# Nanobody variants against a bacterial SWIB/MDM2 domain protein

The target was a bacterial SWIB/MDM2 domain protein.

Target sequence: MSRSKQQGGSKQQGSTRQRSGQGQRGGAQGEGTREVRGGVAQKVQPDEQLAAIVGKEPLTRAELTKRIWDYIKSNDLQDAEDRRQILADDRLRPIFGKDRVSMFEMTKLVNMHVR

Starting nanobody, numbered sequentially along the chain: EVQLVESGGGLVQPGGSLRLSCAASGFTFDYYIMGWFRQAPGQEREFVALIFPTEDVTDYSDSAKGRFTISRDNAKNTVYLQMNSLKPEDTGVYFCAAGPDLEGFDNPSSIDYWGQGTQVTVSS

All structures and binding outcomes described here came from a predictive model, and none was measured.

## CDR1 and CDR3 near the target's Arg61 helix

The first design carried D30W, at a CDR1 aspartate that only grazed target Lys66. It ranked worse than the starting nanobody, which remained the baseline. Tryptophan made the same marginal contact, but the binder adopted a different pose. The local contacts did not explain the loss.

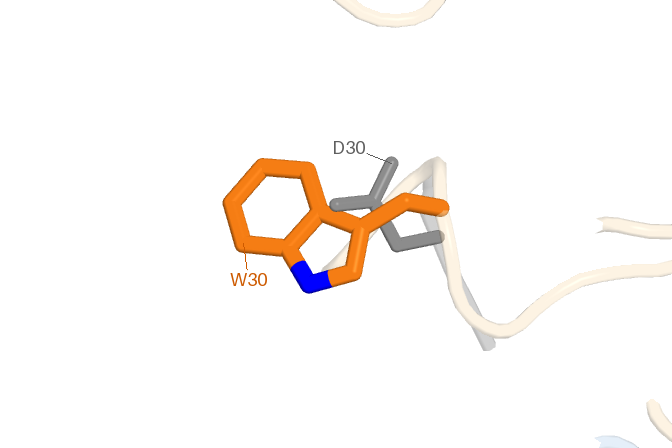
D30W, with the old side chain gray and the new one orange; target residues, blue in the close-ups, are too distant to appear here. These views use one predicted model apiece and draw its polar contacts as dashes; some don't hold up in repeat predictions, and the text doesn't count them.

D101Y replaced a CDR3 aspartate in light contact with target Arg61, Thr65 and Thr107. Predicted affinity fell sharply. The model could not place the variant with confidence, which suggested that this position lacked room for an aromatic ring, needed its negative charge, or both.

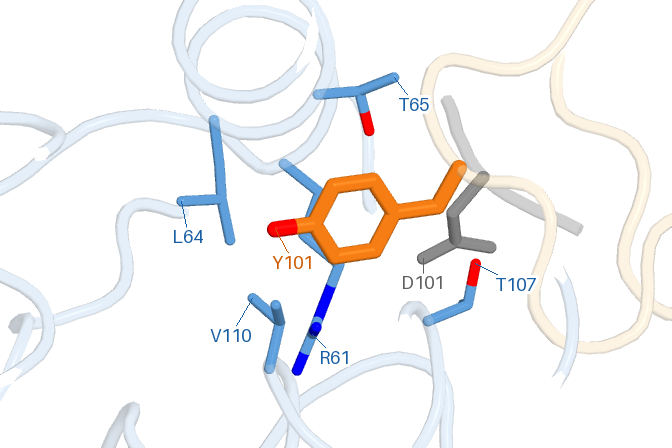
D101Y overlaid on the baseline pose, near target Arg61, Thr65 and Thr107.

Next door, P100Y changed a proline that rested against target Arg61 and Ala62 and hydrogen-bonded through its backbone to Thr65. The mutation was predicted to destabilize the complex severely, and no reliable pose emerged. Proline restricts backbone rotation, so it may have held CDR3 in a shape that fitted the helix.

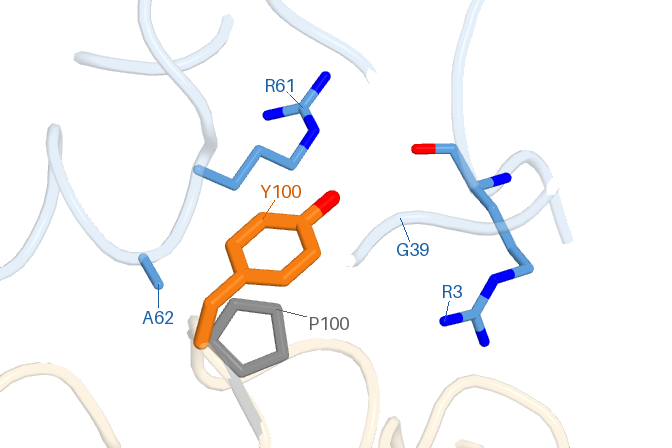
P100Y overlaid on the baseline pose, near target Gly39, Arg61 and Ala62.

P100M put methionine in place of the same proline, against target Arg61 and Ala62. This design ranked far worse than the baseline and also lacked a dependable pose. A flexible hydrophobic chain was apparently no substitute for the compact ring.

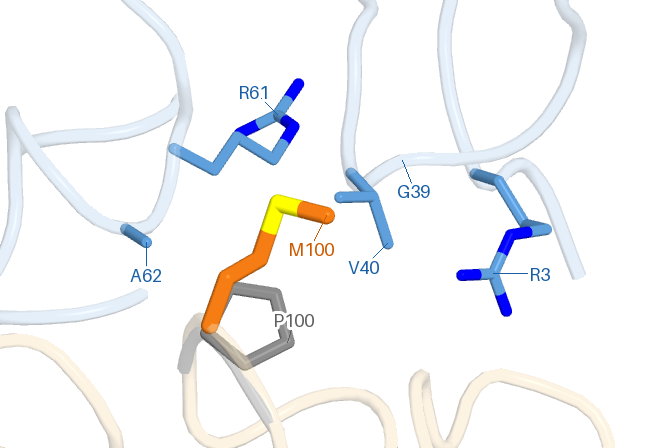
P100M overlaid on the baseline pose, near target Val40, Arg61 and Ala62.

## Around the target's Val40, Ala62 and Phe104

D112R reversed the charge of a CDR3 residue lying against target Val40. Predicted affinity was essentially unchanged, and the mutation was not kept. In a different pose, the arginine contacted target Val36 and hydrogen-bonded to the backbone of Arg37, but it also approached the target's Arg19. Repulsion may have offset the new contacts.

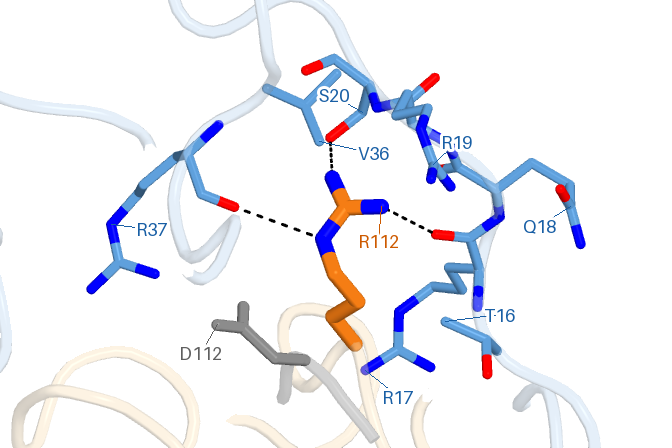
D112R in the variant's pose, with target Arg19, Val36 and Arg37.

The CDR3 mutation L102I altered a leucine that nestled against target Phe104 and Thr107. By the model, the variant was less likely to bind. Isoleucine reached the same residues, but the binder sat differently. Because isoleucine branches closer to the backbone, shape probably mattered here as well as hydrophobicity.

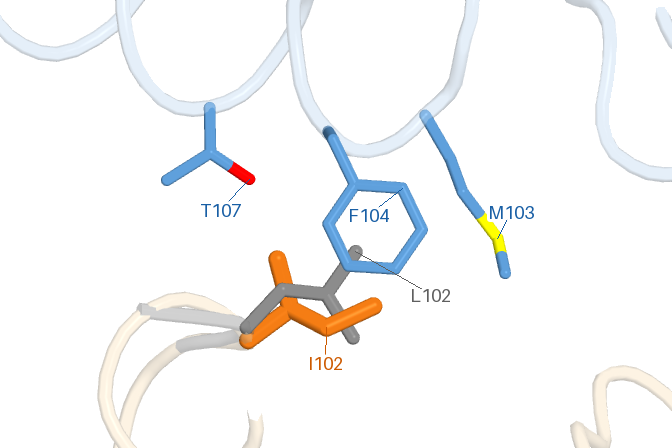
L102I in the variant's pose, with target Met103, Phe104 and Thr107.

In CDR1, Y31N replaced a tyrosine spanning target Ala62, Glu63 and Lys66. The design ranked about level with the baseline and was not carried forward. Asparagine retained only the Ala62 contact, while a shift in pose brought binder Asp101 against target Thr107 and binder Leu102 against target Met103. Those gains may have compensated for the missing ring.

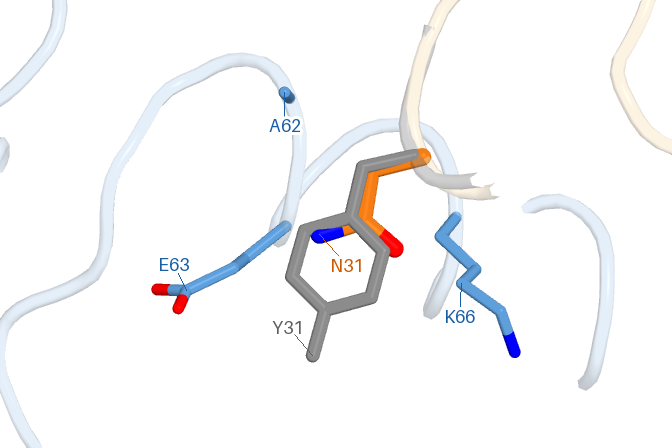
Y31N in the variant's pose, with target Ala62, Glu63 and Lys66.

P100D introduced a negative charge where the binder's proline met target Arg61 and Ala62. Predicted binding was greatly impaired, and the model found no convincing arrangement for the complex. Any attraction to Arg61 seemed insufficient to make up for the loss of proline.

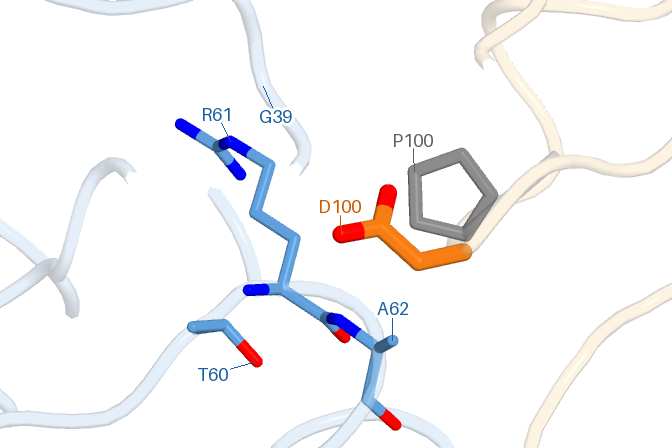
P100D overlaid on the baseline pose, near target Thr60, Arg61 and Ala62.

In CDR2, D59Y replaced an aspartate that formed a salt bridge with target Arg84 and touched Phe104. The ranking hardly moved, so the baseline stood. The binder took a different pose, with tyrosine lying against target Arg84, Met103 and Phe104. Broader packing plausibly balanced the lost charge pair.

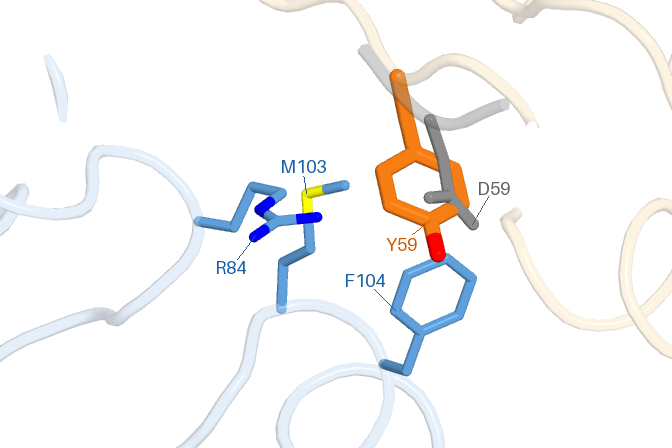
D59Y with target Arg84, Met103 and Phe104.

## Along the CDR3 loop

D101N exchanged acid for amide at the binder position that brushed target Arg61, Thr65 and Thr107. Predicted affinity fell. The pose shifted, and asparagine made no lasting contact with the target. Since the two side chains are nearly the same size, the result pointed to a role for the carboxylate, perhaps in attracting Arg61 or organizing the loop.

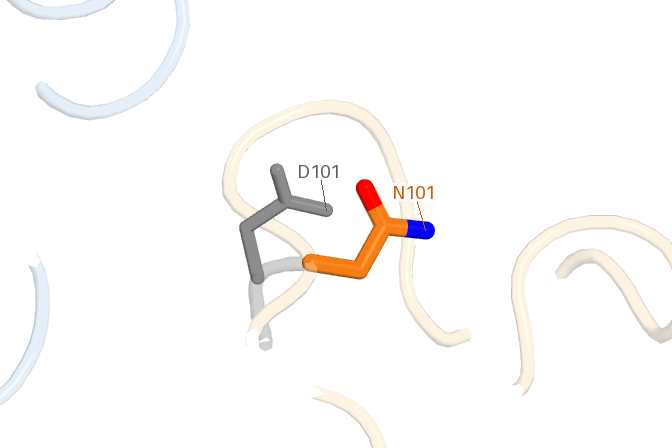
D101N in the variant's pose, with no target residue near enough to draw.

N107H changed a binder asparagine that had no consistent contact with the target. The mutation was predicted to stabilize the complex greatly, and this design became the baseline. Histidine had no steady partner either, but the pose shifted and binder Leu102 gained contact with target Met103. The benefit may have come indirectly through the shape of CDR3, although the contacts did not establish how.

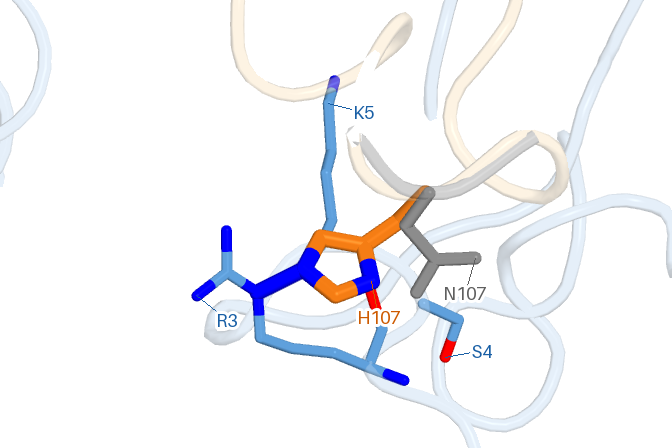
N107H in the variant's pose, with target Arg3, Ser4 and Lys5.

With His107 in place in the binder, D101Y was tried again. The aspartate now skimmed target Arg61, Thr65, Thr107 and Asn111. The design ranked far worse than the new baseline and could not be positioned reliably. Tyrosine had now cost heavily in both backgrounds, and more than asparagine had, suggesting a penalty for bulk on top of the lost charge.

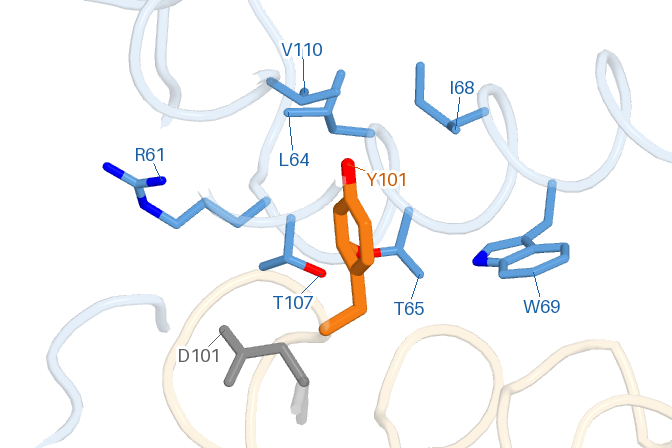
D101Y with target Arg61, Thr65, Trp69 and Thr107.

D112E lengthened the binder's acidic side chain beside target Val40 by one methylene group. Predicted affinity dropped steeply. Glutamate hydrogen-bonded to the Val40 backbone, and the shifted pose brought binder Tyr32 against Val40 and binder Thr54 against target Trp69. These added contacts left the loss unexplained, particularly as arginine had been tolerated here in the starting nanobody.

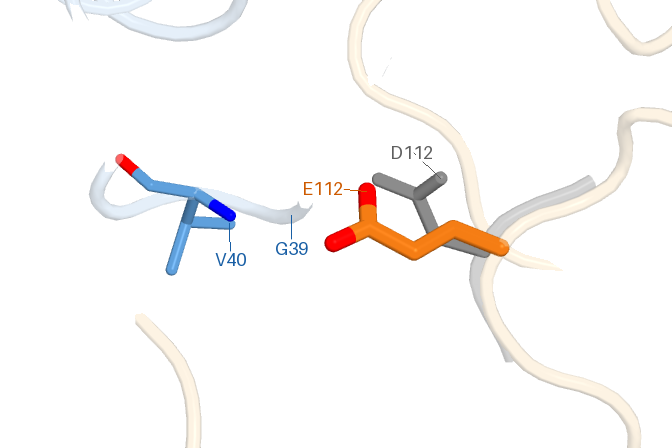
D112E in the variant's pose, with target Gly39 and Val40.

## CDR2 and CDR3 along the target's Trp69 helix

T58V swapped a hydroxyl for a methyl group on a CDR2 residue in only faint contact with target Arg84 and Met103. The model rated this variant much less likely to bind. Valine kept the same faint contacts in a shifted pose, so the interface offered no clear cause. The hydroxyl may have supported the binder's own local structure.

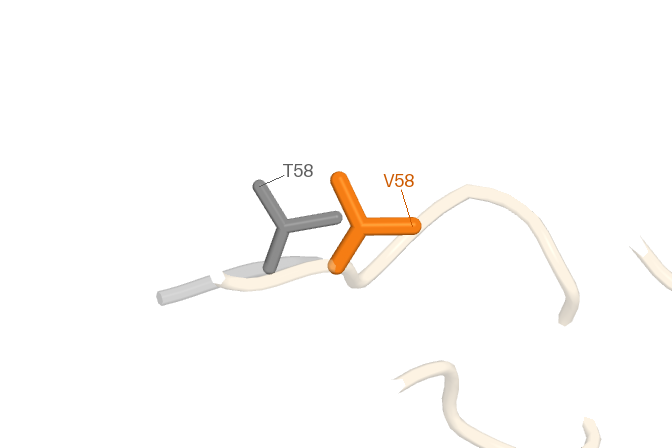
T58V, with no target residue within drawing distance.

F52L replaced a CDR2 phenylalanine that sat against target Trp69 and Met103. Predicted affinity rose, and the mutation joined N107H in the baseline. Leucine kept the Trp69 contact and gave up Met103. As the pose adjusted, binder Leu50 met target Phe104 and binder Asp101 settled against target Thr107. The smaller side chain probably let the surrounding surfaces fit together more closely.

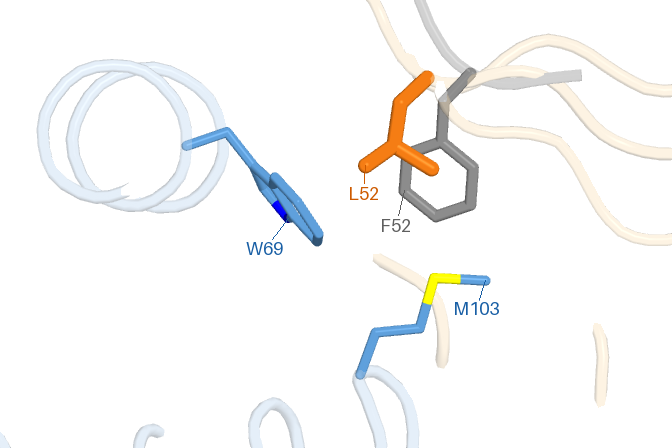
F52L with target Trp69 and Met103.

P100D was then repeated on this baseline, where the proline still contacted target Arg61 and Ala62 and its backbone bonded to Thr65. The design ranked worse. This time a pose was obtained, and aspartate preserved those interactions. The binder shifted so that its Pro53 met target Lys66, its Thr54 met Trp69 and its Asp101 hydrogen-bonded to Asn111, while its Leu50 left target Phe104. As with the earlier substitutions, proline's value seemed to lie in its shape and rigidity.

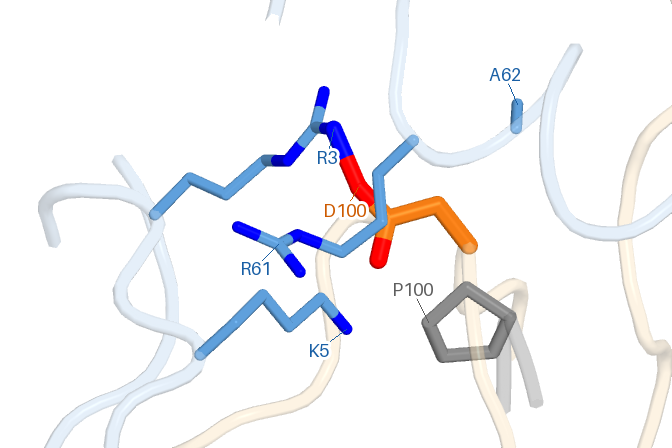
P100D with target Arg3, Lys5, Arg61 and Ala62.

D56G removed a CDR2 side chain that formed a salt bridge with target Lys73. The mutation was predicted to impair binding. Glycine had no stable target contact, although binder Asp101 and Glu103 gained hydrogen bonds to target Asn111 in the shifted pose. The lost charge pair, and perhaps a looser loop, apparently outweighed them.

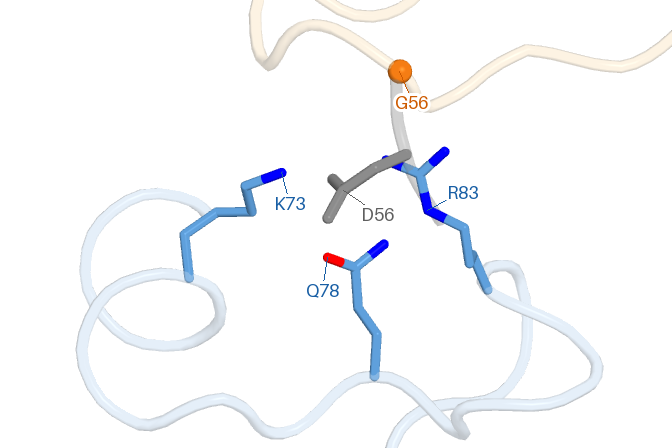
D56G with target Lys73, Gln78 and Arg83.

L52Y put an aromatic ring back where the binder's leucine touched target Trp69. It ranked far below the baseline. Tyrosine reached both Trp69 and Met103, as phenylalanine had, but the pose shifted and binder Leu50 lost target Phe104. Of the three residues seen at position 52, the smallest fared best, suggesting that a ring there hindered neighboring contacts.

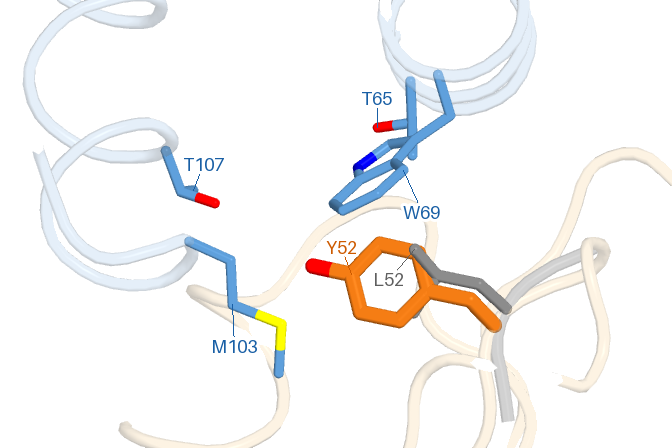
L52Y with target Thr65, Trp69, Met103 and Thr107.

V57Y enlarged a CDR2 side chain that lay against target Trp69 and Met103. It was predicted to destabilize the complex strongly, and the model settled on no trustworthy pose. The space that held valine was probably too tight for tyrosine.

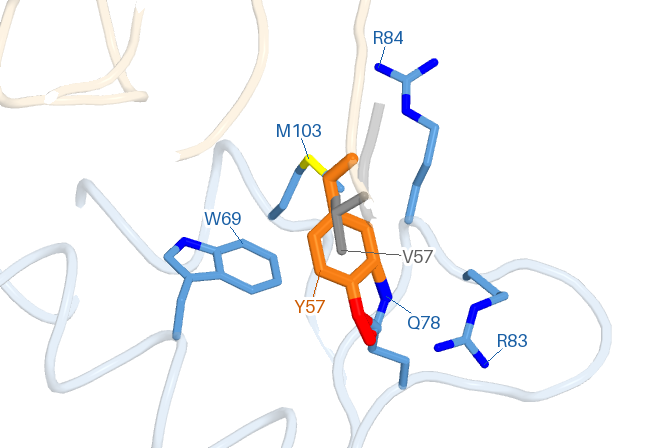
V57Y with target Trp69, Arg83, Arg84 and Met103.

## The whole interface

The best design combined N107H and F52L. It ranked far better than the starting nanobody, and its interface was predicted with confidence.

Final sequence: EVQLVESGGGLVQPGGSLRLSCAASGFTFDYYIMGWFRQAPGQEREFVALILPTEDVTDYSDSAKGRFTISRDNAKNTVYLQMNSLKPEDTGVYFCAAGPDLEGFDHPSSIDYWGQGTQVTVSS

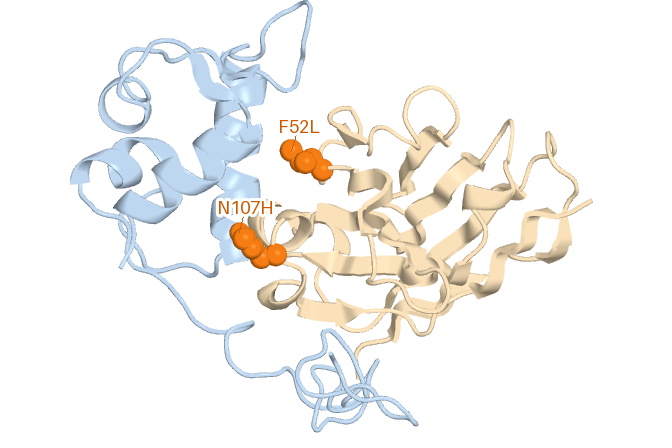
The final complex, with the target pale blue, the binder pale orange, and the side chains changed by F52L and N107H as orange spheres.

The predictions favored aliphatic side chains of modest size over the target's hydrophobic patch of Trp69, Met103 and Phe104. Binder Leu50, Leu52, Val57 and Leu102 covered this surface. Acidic residues suited its positively charged rim, where binder Asp56 paired with target Lys73 and binder Asp59 with target Arg84, although tyrosine was tolerated at position 59.

Along the target helix bearing Arg61, Ala62 and Thr65, the model preferred proline at binder position 100 and aspartate at 101. Binder Tyr31, Tyr32 and Ile33 added packing there, though Tyr31 could give way to asparagine. Histidine at binder position 107 and threonine at 58 were favored despite little or no direct contact, and aspartate at 112 was much preferred to glutamate beside target Val40.

The predictions argued against tyrosine at binder positions 52, 57 and 101, tryptophan at 30, glycine at 56 and every tested replacement of Pro100. Even the conservative mutations L102I, T58V and D112E lowered predicted affinity, so neither chemical similarity nor extra contacts guaranteed a better design against this target.